Target, a NusG-like N-terminal domain-containing protein from Gammaproteobacteria: MQSSHTYYQDDRSTALTDATERPLGWHVLWTRSNSEQLVKEQLVAKDYEVFLPMNKQWSMNNSRTRRPPIRSVPMFRGYLFLRHRIDRTAFLDISNTKGLVHILGARWDRLAQVPDEELASIKRAEESHEPLLPYPYLKVGSRVRITRGTLTNAKGILVRTELAKGLLVISVDLLQRSVAVKVNCADVAPV

Starting design, a 65-residue minibinder: METIEEKMKRIKDLMIEIGLDPSELKIKYNGDGYTFSFTRKPGSKMIYILYFLQKAREILEEEEE

Backbone model:
Amino acid sequence: MQSSHTYYQDDRSTALTDATERPLGWHVLWTRSNSEQLVKEQLVAKDYEVFLPMNKQWSMNNSRTRRPPIRSVPMFRGYLFLRHRIDRTAFLDISNTKGLVHILGARWDRLAQVPDEELASIKRAEESHEPLLPYPYLKVGSRVRITRGTLTNAKGILVRTELAKGLLVISVDLLQRSVAVKVNCADVAPV
Amino acid sequence: METIEEKMKRIKDLMIEIGLDPSELKIKYNGDGYTFSFTRKPGSKMIYILYFLQKAREILEEEEE
């Protein structure tokens, strides 16, 4: 028996019912490498409601055009979302999808769910073409560390964000001065 | 060469950074990839959990060169 993770458990043991109907909700599907679209297509063909959020990435090397080159990649590599009342029959049907590894959760009757508000935030981020920050507790004034490039392991303070460009502006203390540097938001982590 | 112990430390440090509890982390390989079992704090957002799963899998699948 395989499990992706165990969610917080309370003393009610999830309040799963012996009732006739499972709740409608968003669930997370884990796929094999580069199988996100393959899984989506199969499930859509079976009339499942599926959402595969994509990131668009900009070229930061040369601004020779008014629009940067756009490359579309899954926002969460190896994951996509499915909205359904997943009972045992649906669980087996979905699990039979080629390229699918697992439906996140402890068991078919204790599957992980994504709150509607979190799904809506992901949809808004995809529609706006702005990257989601992977560290929601980062804010202006947070201490951060640069994880790639010539300043790898340098520590600094987040001064501002330029999220439309995918950049963070970080004040880094070098010797006896502070220098503001622009770094890709993917190359920054909290201290 | 990074050892499995070093990779495990990186994964647990990541859990701490994003507010997950590493004390009961279990990792299994199932032939298709790594599965993770852990207890999360109340109020943890799924976005952080997916970020963790994605990065932890990447760490474990890094090739040693």

The site combines the target's N-terminal loop, around His5 to Tyr8, with a largely hydrophobic surface formed by Val28, Trp30, Phe76, Tyr79 and Phe81. Its charged residues include Arg32, Arg77 and Glu118. The binder meets it mainly through its second strand and second helix. All structures and binding effects here come from computation, not measurement. Each variant is compared with the template, the best design up to that point.

The thing to know about T35F+T39K is that it is predicted to strengthen the interaction. The binder's Thr35 touches only the target's Trp30, whereas Phe35, in a shifted pose, also reaches His5 and Tyr7. Position 39 makes no lasting contact either way, so added aromatic packing is the likelier cause. Both substitutions enter the template.

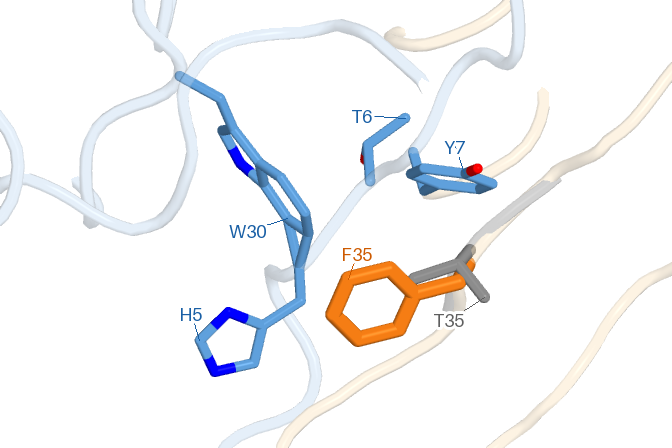
T35F beside target His5, Tyr7 and Trp30, with the old binder laid onto the new pose, the old side chain gray, the new orange and target residues blue. The close-ups each come from a single predicted structure, whose polar contacts are dashed; only those that persist from model to model count as bonds in the text.

G33F+Q54M renders the binder more potent in the prediction. Binder Gly33 only grazes the target's N-terminus, while Phe33 lies against Trp30, Arg32 and Val101. Binder Met54 gives up the glutamine's Tyr79 contact and hydrogen bond to the target's Arg77 backbone, packing instead against Phe76 and Arg77. The pose moves, and binder Phe35 leaves target Tyr7. Either substitution could help by burying nonpolar surface, and both are kept.

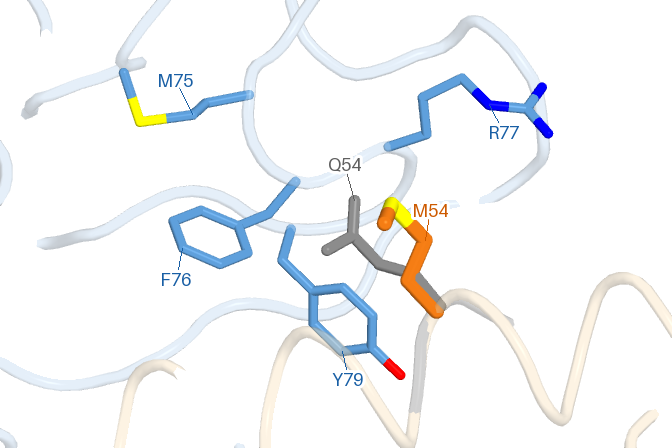
Q54M near target Phe76, Arg77 and Tyr79, with the old binder laid onto the new pose.

Under F36I+I47S, predicted affinity goes up. Binder Ile36 merely brushes target His5. Binder Ser47 keeps the isoleucine's contact with target Phe76 but loses Ile122, Leu132 and a backbone hydrogen bond to Glu118. The smaller residue may let the helix settle differently, since binder Met46 and Met54 now reach target Val28 and Tyr79, respectively. This becomes the template.

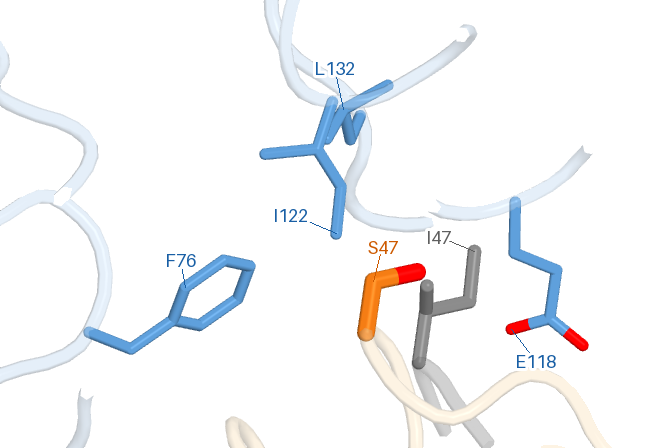
I47S with target Phe76, Glu118, Ile122 and Leu132.

The thing to know about F33Y+I36V is that it weakens the modelled interaction. Binder Tyr33 has the same partners as the phenylalanine, and Val36 only skims the target's N-terminal loop. The cost may lie in the altered pose, which separates binder Tyr48 from target Pro134 and breaks the hydrogen bond from binder Arg57 to target Tyr79. The template stands.

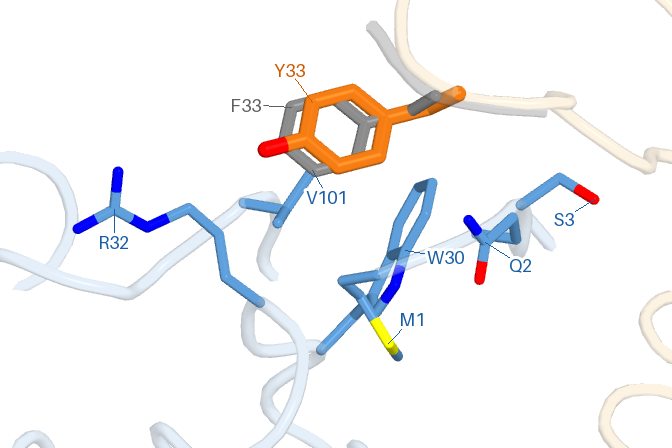
F33Y with target Trp30, Arg32 and Val101.

I49L+R57I renders the binder far less potent, as modelled. Binder Arg57 lies on target Trp30 and hydrogen-bonds to Tyr79, and the short, nonpolar isoleucine does neither. Binder Leu49 picks up target Tyr8, but the displaced binder loses its Glu58 salt bridge to target Arg77. Removing the arginine is the more plausible cause, and neither substitution is kept.

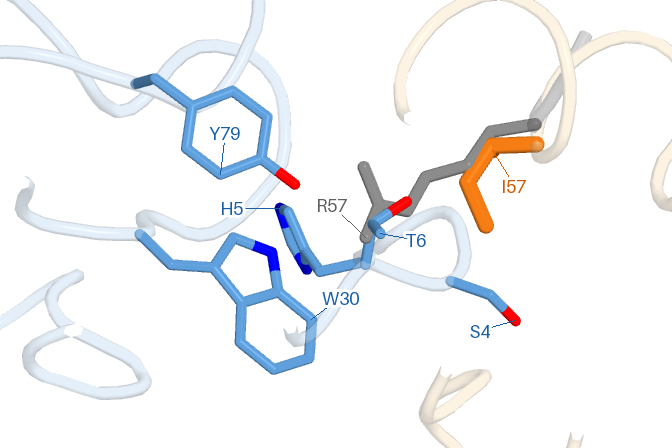
R57I with target His5, Trp30 and Tyr79.

Under Y48K+L53G+M54F+R57M, expected affinity falls sharply, and no reliable pose emerges. In the template, binder Leu53, Met54 and Arg57 all meet target Tyr79, so one patch is disturbed from several sides. Glycine may also destabilize the helix. The variant is dropped.

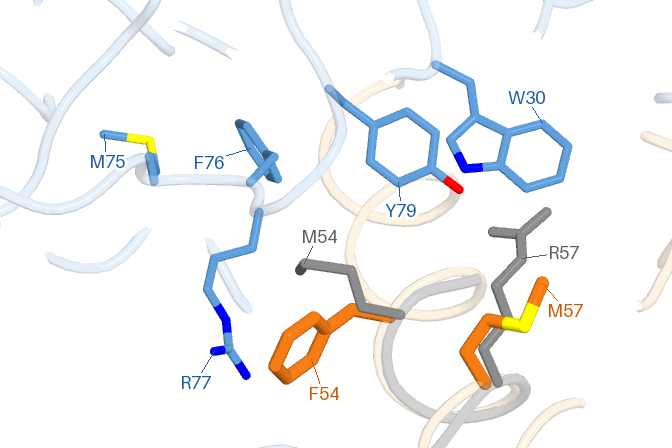
M54F and R57M laid onto the earlier pose, near target Trp30, Phe76, Arg77 and Tyr79.

The thing to know about F35R+K39Q+Y48N+L50M is that it greatly weakens the predicted interaction. Binder Met50 retains the leucine's partners and Gln39 hardly reaches the target. However, binder Arg35 abandons target Trp30, and Asn48 loses Pro134. Trading aromatic rings for polar side chains probably costs packing, and the template is unchanged.

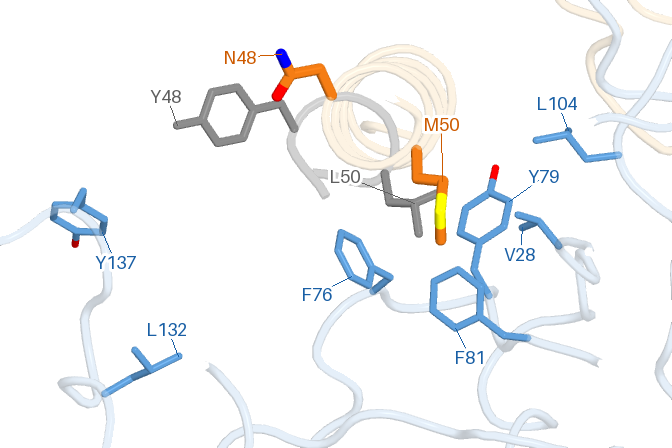
L50M and Y48N with target Val28, Phe76, Tyr79, Phe81 and Tyr137.

F35A+Y48D+Y51F+R57M renders the modelled binder less potent. Binder Ala35 and Met57 both leave target Trp30, for Tyr7 and Thr6 respectively, and the hydrogen bond to Tyr79 disappears. Binder Asp48 makes no stable contact, and Phe51 just grazes target Phe76. Uncovering the tryptophan is a likely penalty. None of these is retained.

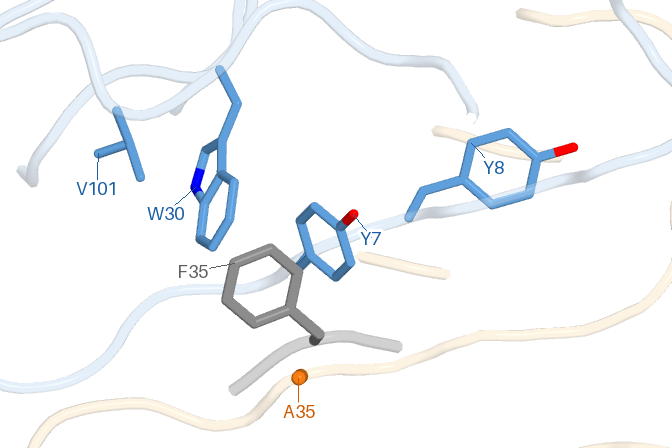
F35A with target Tyr7, Tyr8 and Trp30.

Under Y51F+E58D, predicted affinity holds roughly steady. Neither ring at binder position 51 engages the target consistently. The shorter Asp58 loses the glutamate's salt bridge to target Arg77 with little apparent cost, suggesting that this pairing is secondary. The template stays.

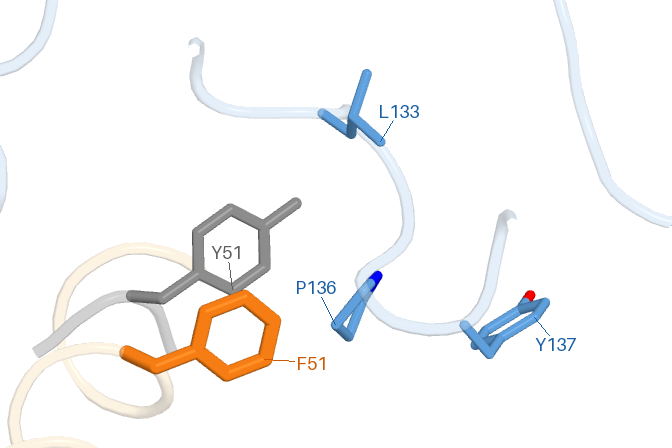
Y51F near target Leu133, Pro136 and Tyr137.

The thing to know about D32E+K41P+K55N+E58D is that it strengthens the computed interaction. Binder Glu32 forms a salt bridge with target Arg32 that the template's aspartate lacks, perhaps through its longer reach. Here binder Asp58 does pair with target Arg77, while Pro41 and Asn55 make no lasting contact and Tyr48 leaves target Pro134. The new bridge is the most visible gain, though it is not tested alone. All four substitutions carry forward.

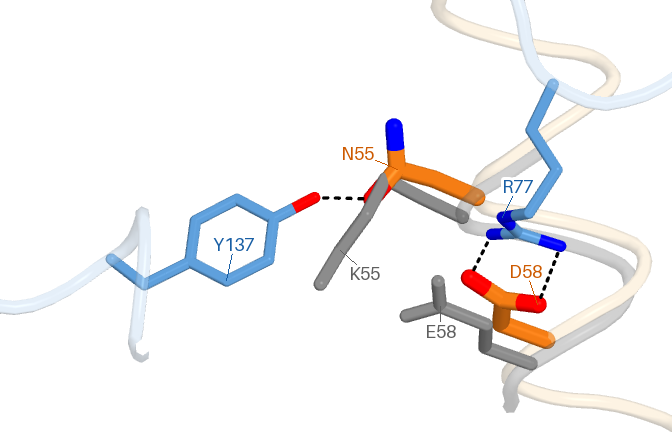
K55N and E58D with target Arg77 and Tyr137.

F35T+N55L+R57V+D58Q renders the binder much less potent in the model. Binder Leu55 finds target Tyr135 and Tyr137 in a new pose. Meanwhile binder Thr35 and Val57 come off target Trp30, the Tyr79 hydrogen bond breaks, and neutral Gln58 releases target Arg77. Peripheral packing apparently cannot replace these contacts, and the variant is set aside.

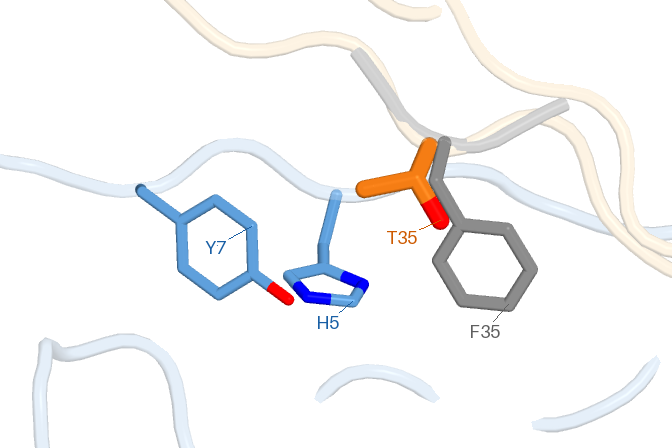
F35T near target His5 and Tyr7, with the old binder laid onto the new pose.

Under K45E+M54K, modelled affinity goes down. Binder Lys54 replaces the methionine's packing with a positive charge beside target Arg77, and binder Asp58 loses its bridge to that arginine. Binder Glu45 still touches target Glu118, now acid against acid. Repulsion at either site could be responsible, so the template keeps its residues.

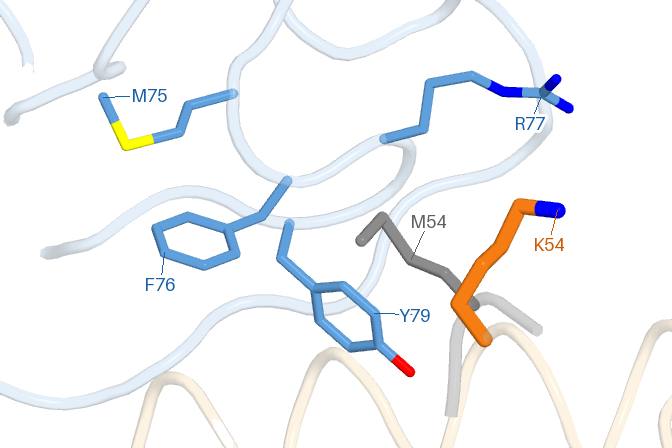
M54K with target Phe76, Arg77 and Tyr79.

The thing to know about L50Y+M54I is that it is predicted to weaken the interaction severely. Binder Leu50 sits among target Val28, Phe76, Tyr79 and Phe81, and the bulkier, more polar tyrosine loses Tyr79. Branched Ile54 loses target Arg77. Binder Ile36 also sheds its backbone hydrogen bond to target His5, suggesting that a poor helix fit disturbs the strand. Both substitutions are discarded.

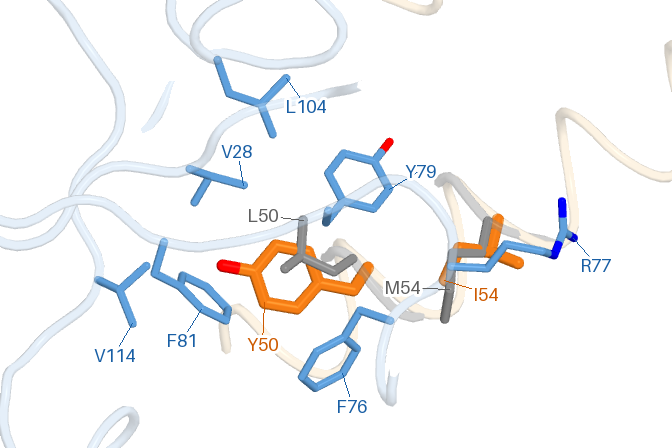
L50Y and M54I with target Val28, Phe76, Arg77, Tyr79 and Phe81.

E32D+F33Y+F38Y+M54N renders the binder less potent by prediction. Binder Tyr33 gains a hydrogen bond to target Arg32, but Asp32 loses the salt bridge. Binder Asn54 bonds to the target's Arg77 backbone while giving up Phe76 and Tyr79. Binder positions 36 and 38 also lose their backbone pairing with target His5 and Tyr7. The new polar contacts seem poor compensation, and the template stands.

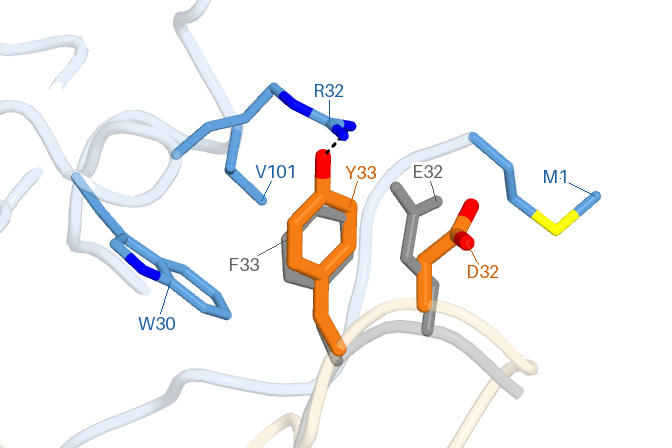
F33Y and E32D with target Trp30, Arg32 and Val101.

Under K45L+N55I, expected affinity goes down. Binder Leu45 touches target Glu118 as the lysine does, but without a complementary charge, and Ile55 finds no steady partner. The pose shifts, taking binder Ile36 off target His5 and Ser37 off Tyr7. Lost charge attraction may contribute, though the contacts do not settle it. Neither substitution is kept.

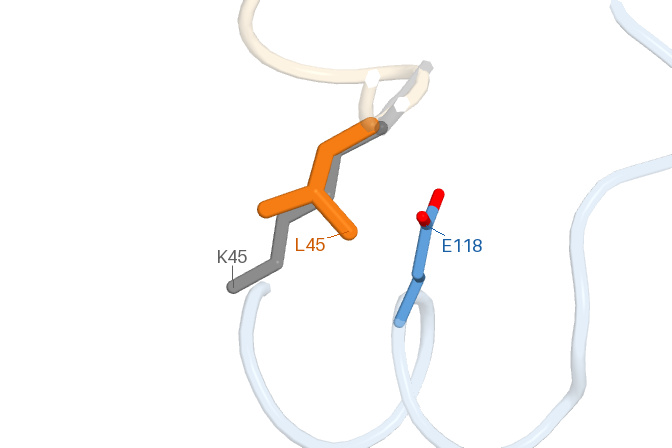
K45L beside target Glu118.

The thing to know about F35R+F38T+L50F+R57K is that it drastically weakens the predicted interaction, leaving no trustworthy pose. It replaces binder Phe35 and Arg57, which cover target Trp30, and may crowd the hydrophobic hollow that holds binder Leu50. The individual effects cannot be separated, and the variant is dropped.

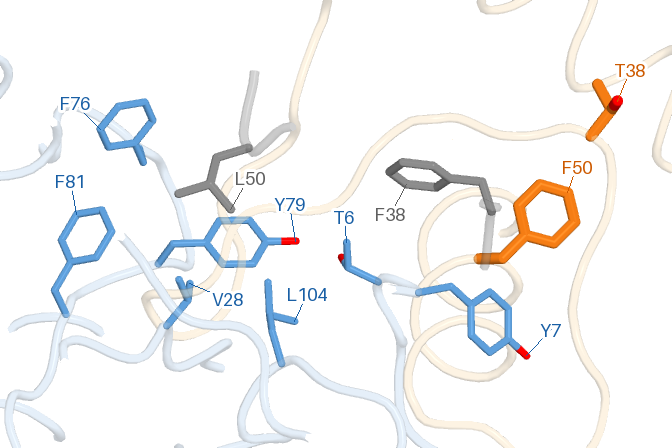
L50F and F38T laid onto the earlier pose, with target Tyr7, Val28, Phe76, Tyr79 and Phe81.

The best design is the template that D32E+K41P+K55N+E58D produces, with a confidently modelled interface and far better predicted binding than the start: METIEEKMKRIKDLMIEIGLDPSELKIKYNGEFYFISFKRPPGSKMSYILYFLMNARDILEEEEE

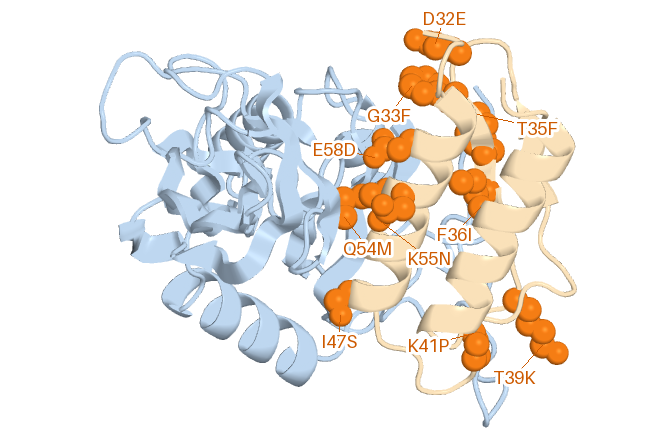
The final complex, with the target pale blue, the binder pale orange and side chains that differ from the start as orange spheres.

The predictions favor a binder that covers target Trp30 and the hydrophobic surface around Phe76 and Tyr79, although substitutions made in groups leave individual credit uncertain. On the binder's strand, that means phenylalanine at 33 and 35, with the backbone at 36 and 38 paired to target His5 and Tyr7. On its helix, it means methionine at 46 and 54, a small residue at 47, leucine at 50 and 53, and arginine at 57 to reach both target Trp30 and Tyr79. At the edges, the favored charges are complementary: binder Glu32 for target Arg32, binder Lys45 near target Glu118 and, less critically, an acid at 58 for target Arg77. The predictions argue against small or polar residues at 35, aromatic rings at 50, any tested replacement of binder Arg57, and like charges beside target Arg77 or Glu118.